Biochemist: The target is flagellar assembly factor FliW from Candidatus Paracaedibacteraceae, with this sequence: MNCETLSIPMTNPHLSERRVIMPQGIIGFGDIQHYTLTPLVLGEGTGLFWELQSVEDMDTSFILMSLPRLKIGETTISDLDFAAAIKHLGINPGDVETYLIISIEMDARGEKTVTANIRAPFVFHSASNRGWQVVLSDPKYPMAQVI

The starting minibinder is: LEVSVYVYGDDLSVEVEPLSITVDDLPYELFRLTLYDKNGRIVRTLTFVAPVESLRDIPLEIPFRLNLDDDEREAELVIVPDDDDDIRITIRVR

Structural biologist: Every structure and binding outcome here is a computed prediction, not an experimental measurement.

Biochemist: What does L19T+T34R+R44Q do?

Structural biologist: It is predicted to improve binding and becomes the best design so far. On the binder's second strand, Leu19 lay against target Ile104 and Val114. Thr19 keeps Ile104 but turns to Lys112, forming a hydrogen bond. The pose shifts, and the backbone of binder Pro18 also bonds to Lys112. Positions 34 and 44 make no steady contact, so threonine's small polar side chain is the likeliest contributor, though it isn't tested alone.

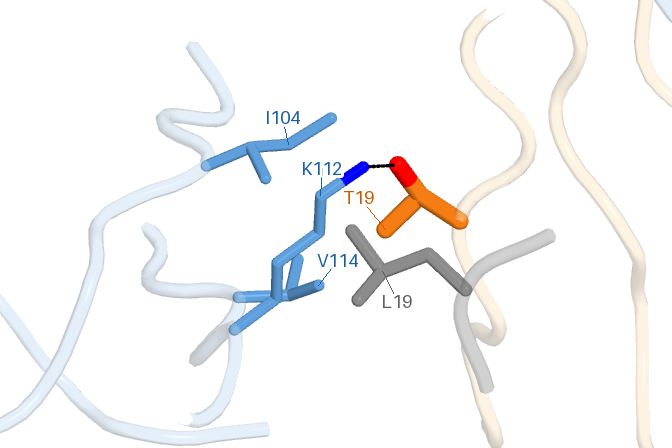
L19T beside target Ile104, Lys112 and Val114, with the old side chain gray, the new one orange and target residues blue. Throughout, dashed lines are the polar contacts of just the one model drawn; the text counts only contacts that most of the models share.

Biochemist: And V23L+R32A+E76Y on top of that?

Structural biologist: That is a far poorer predicted binder, with no reliable placement on the target. Binder Val23 sat against target Leu48, Phe49 and Met65, while Arg32 only grazed the surface and Glu76 stayed clear. Leucine may be too long for that hydrophobic patch.

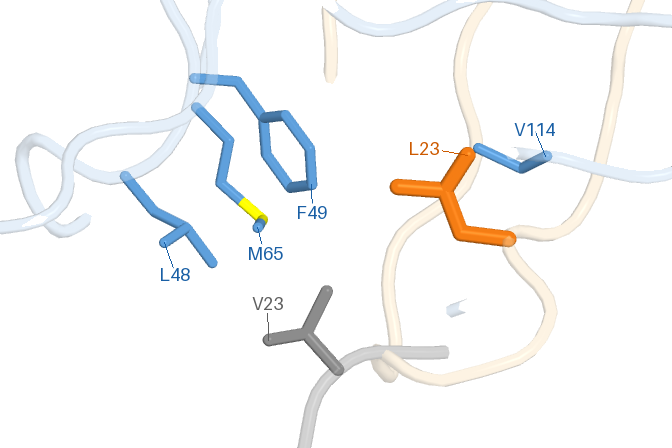
V23L overlaid on the earlier design's pose, near target Leu48, Phe49 and Met65.

Biochemist: How about I21E+E61K+E76V?

Structural biologist: It ranks far lower, and its pose is uncertain. Binder Ile21 rested on target Phe49 and Val114, where a charged glutamate would probably be costly to bury. Binder Glu61, which touched target Met10, also reverses its charge, so the causes can't be separated.

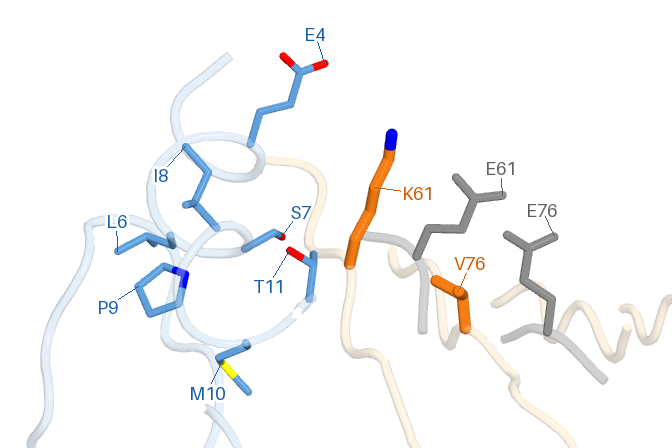
E61K and E76V, with target residues including Ile8, Pro9 and Met10.

Biochemist: What happens with P18Q+T19K+L30V?

Structural biologist: Predicted binding is much worse, and no convincing complex emerges. Binder Pro18 and Thr19 both bonded to target Lys112, and a lysine at 19 might repel it. Shortening binder Leu30 could also weaken its contact with target Ile63.

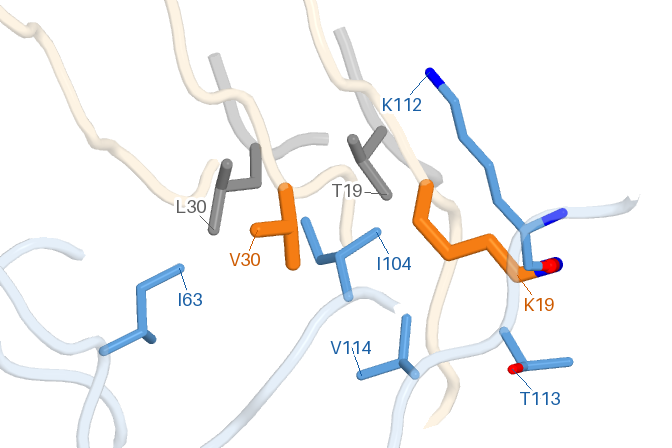
T19K and L30V near target Ile63, Ile104 and Lys112.

Biochemist: Where does L60K+I79R+R92K land?

Structural biologist: It ranks lower. Binder Leu60 leaned on target Leu42 and Ile79 brushed it, but their charged replacements do neither. Position 92 makes no steady contact. As the pose moves, binder Ile62 also leaves Leu42, and binder Val49 loses its backbone hydrogen bond to target Leu40. I infer that Leu42 prefers hydrophobic neighbors.

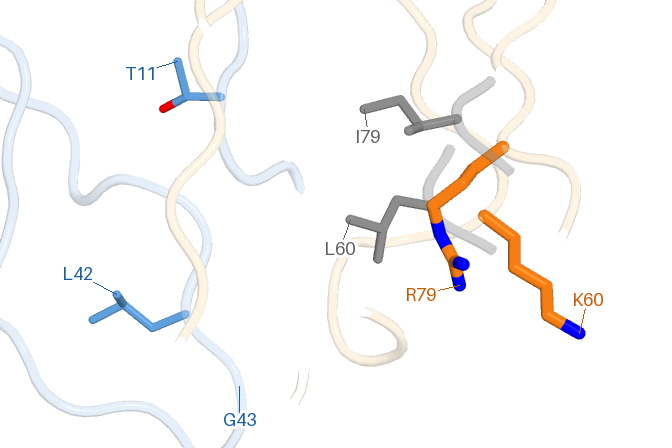
L60K and I79R near target Thr11, Leu42 and Gly43.

Biochemist: What about E17R+Y28D+I62R?

Structural biologist: It is predicted to impair binding severely, leaving no dependable pose. Binder Tyr28 covered target Leu48 and Phe49, and binder Ile62 met target Leu42, so both swaps put charge against hydrophobic surface. Arginine at 17 also replaces a glutamate that skimmed the target's positive Lys112. Any of these could contribute.

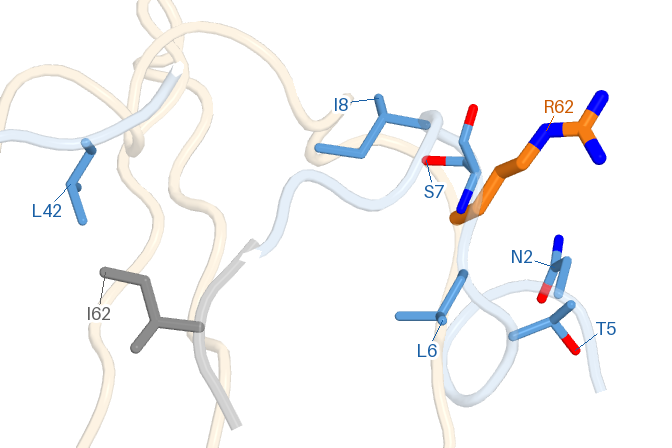
I62R overlaid on the earlier design's pose, near target Ile8 and Leu42.

Biochemist: And I58E+I62L?

Structural biologist: This is a better predicted binder, and both mutations are carried forward. Binder Leu62 touches target Leu42 just as isoleucine did, and loop position 58 has no steady contact either way. The pose shifts, and a hydrogen bond from binder Thr47 to target Glu51 disappears. The contacts don't explain the gain.

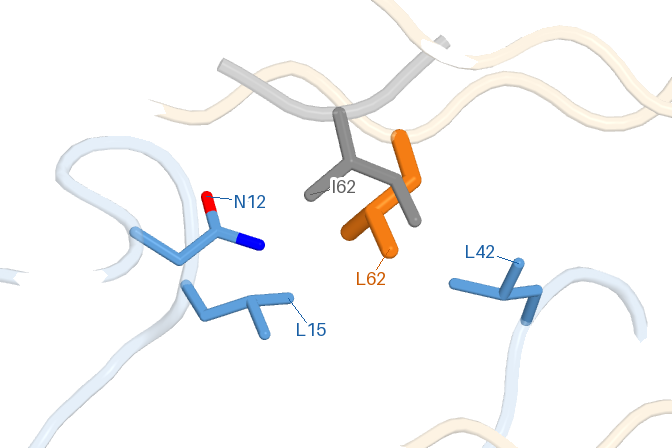
I62L with target Asn12, Leu15 and Leu42.

Biochemist: How does I21A+Q44T compare?

Structural biologist: It is predicted to bind worse. Binder Ala21 still reaches target Val114 but falls short of Phe49, and Thr44 drops the contact Gln44 had by now made with target Thr11. The binder shifts, and Pro18 and Thr19 lose their hydrogen bonds to target Lys112. Alanine probably leaves this site underfilled.

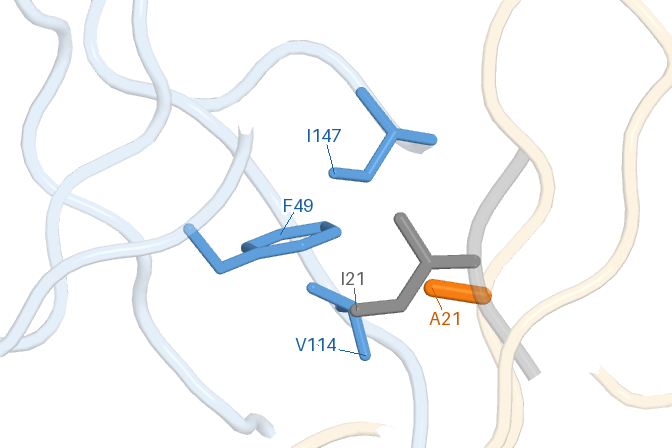
I21A near target Phe49, Val114 and Ile147.

Biochemist: What comes of T47R+R65Y?

Structural biologist: It ranks about level, so neither mutation is kept. Binder Arg47 trades threonine's contact with target Leu40 for a salt bridge to Glu51 and a hydrogen bond to Ser61. Binder Glu17 gains a salt bridge to target Lys112, while Tyr65 gives up arginine's contact with target Pro13. The new polar bonds may only repay the lost packing and displaced water.

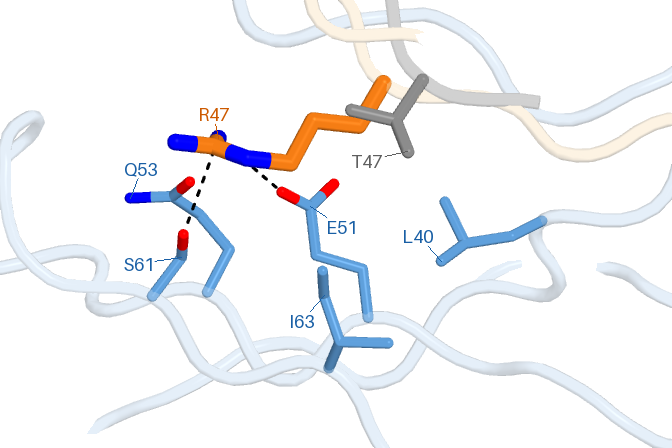
T47R near target Leu40, Glu51 and Ser61.

Biochemist: And E17M+R32A+L60N?

Structural biologist: That is a poorer predicted binder, in a shifted pose. Binder position 17 stays at the fringe of the interface, and Ala32 loses arginine's faint touch on target Ile63. Binder Asn60 still meets target Leu42, but a polar amide is probably a poor substitute for leucine there, much as lysine seemed to be.

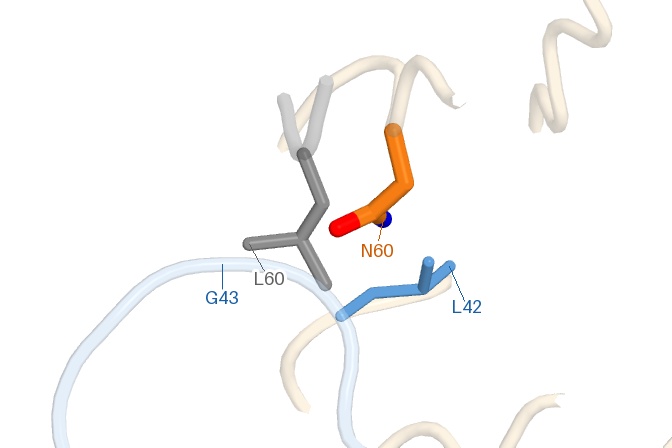
L60N beside target Leu42 and Gly43.

Biochemist: What does E58A+R65Q give?

Structural biologist: Predicted binding is essentially unchanged, and the best design so far stays. Binder position 58 remains off the interface, and Gln65 loses arginine's contact with target Pro13. Tyrosine also lost it without a net penalty, so that contact seems dispensable.

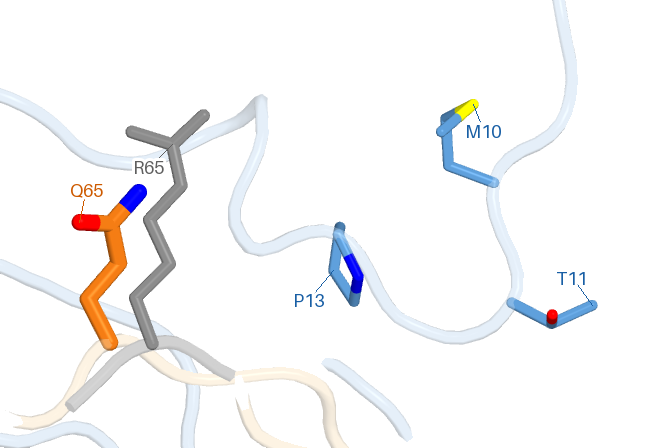
R65Q near target Met10, Thr11 and Pro13.

Biochemist: How does P18F+F48Q+F64Y fare?

Structural biologist: It is predicted to impair binding. Binder Phe18 retains the backbone bond to target Lys112. Binder Gln48 touches target Leu42, as phenylalanine did, and adds a hydrogen bond to the backbone of target Leu40. Other polar contacts appear as the pose moves, but binder Leu62 leaves Leu42, and Tyr64 loses a glancing contact with target Pro13. Thinner hydrophobic cover on Leu42 may outweigh the additions.

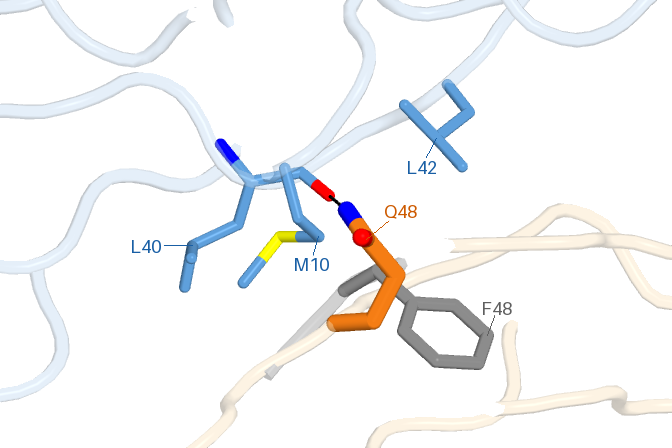
F48Q near target Met10, Leu40 and Leu42.

Biochemist: What about I21F+L30W?

Structural biologist: It ranks much lower. Binder Phe21 keeps target Phe49 and Val114, while Trp30 spreads beyond Ile63 to Ile102, Ser103, Ile104 and Val114. Yet the binder moves, losing its hydrogen bonds to target Lys112 and the contact between its Thr47 and target Leu40. The larger rings plausibly wedge it out of position.

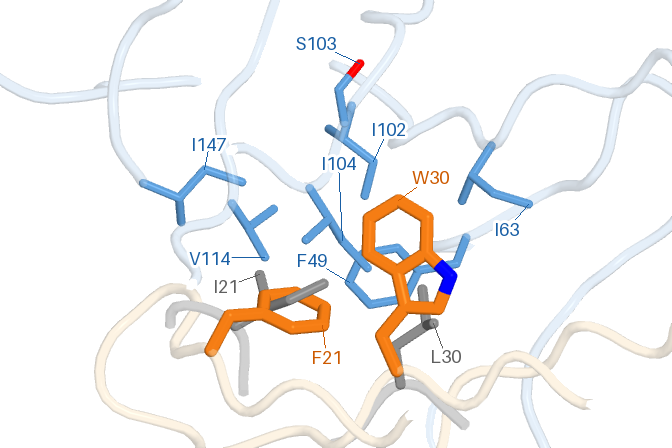
I21F and L30W near target Phe49, Ile63, Ile104 and Val114.

Biochemist: And P18V+I42L+V43I?

Structural biologist: This one is predicted to bind better and becomes the best design so far. Binder Val18 keeps proline's backbone bond to target Lys112, and the binder's own positions 42 and 43 make no steady contact. The pose shifts, but these contacts offer no explanation. Valine generally suits a strand better than proline, though the mutations aren't tested separately.

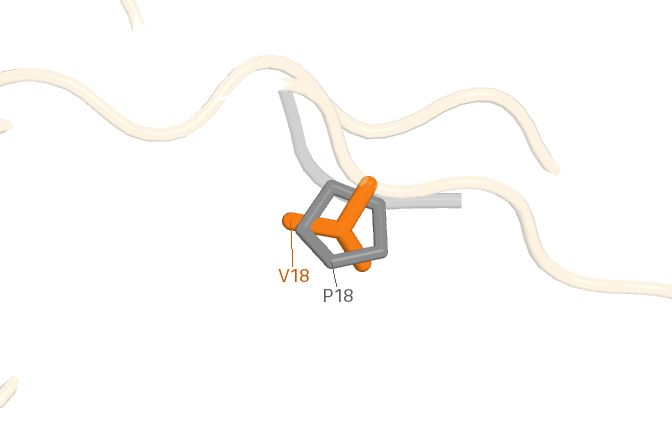
Close-up of P18V, with no target residue near enough to be drawn.

Biochemist: What is the effect of T19V+E29L+E74P?

Structural biologist: It is predicted to bind far worse. Binder Thr19 lay against target Ile104 and Lys112, whereas Val19 contacts Ile104 and Val114, like the original leucine. The pose changes, binder Val18 loses its bond to Lys112, and binder Pro51 leaves target Val41. Threonine's hydroxyl may help orient this strand. Positions 29 and 74 have no steady contact, but proline at 74 could disturb the binder's own sheet.

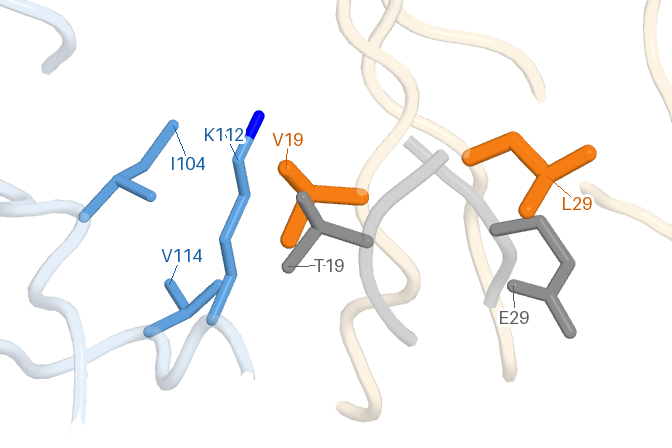
T19V and E29L, with target Ile104, Lys112 and Val114.

Biochemist: How does Y28V+F64L do?

Structural biologist: It ranks lower, with a shifted pose. Binder Tyr28 spanned target Leu48 and Phe49, but valine reaches only Phe49. Position 64 makes no steady contact before or after, so losing the broad ring at 28 is the likelier cause.

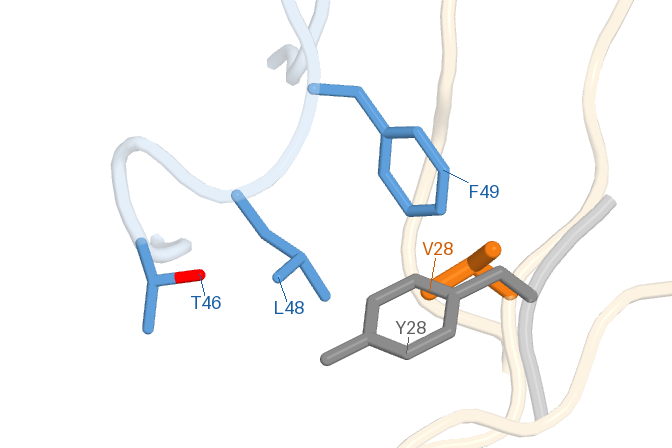
Y28V near target Thr46, Leu48 and Phe49.

Biochemist: Which design is best overall?

Structural biologist: The one carrying P18V+L19T+T34R+I42L+V43I+R44Q+I58E+I62L. It is a far better predicted binder than the start, with a confidently modelled interface. Its sequence is: LEVSVYVYGDDLSVEVEVTSITVDDLPYELFRLRLYDKNGRLIQTLTFVAPVESLRDEPLELPFRLNLDDDEREAELVIVPDDDDDIRITIRVR

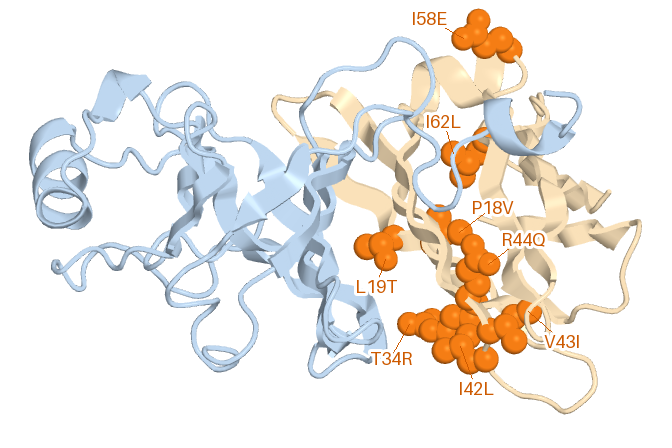
The whole final complex, with the target pale blue, the binder pale orange and side chains that differ from the start as orange spheres.

Biochemist: So what does this target want from a binder?

Structural biologist: The predictions favor well-fitted hydrophobic side chains held in place by backbone hydrogen bonds. Binder Val49, unchanged throughout, pairs its backbone with target Leu40 and Leu42, and binder Phe48, Leu60 and Leu62 surround that Leu42. Around target Phe49, Leu48, Met65 and Val114, the binder does best with medium-sized Ile21, compact Val23 and aromatic Tyr28, while its Leu30 covers target Ile63. Near target Lys112, the favored arrangement is a backbone bond from binder position 18 and a small polar threonine at 19.

Because the mutations came in groups, these preferences are inferences. They argue against charged or polar replacements at the hydrophobic positions, shrinking Ile21 or Tyr28, and putting large rings at 21 and 30 together. Extra contacts or salt bridges don't improve predicted binding in these trials when existing packing or backbone bonds are given up for them.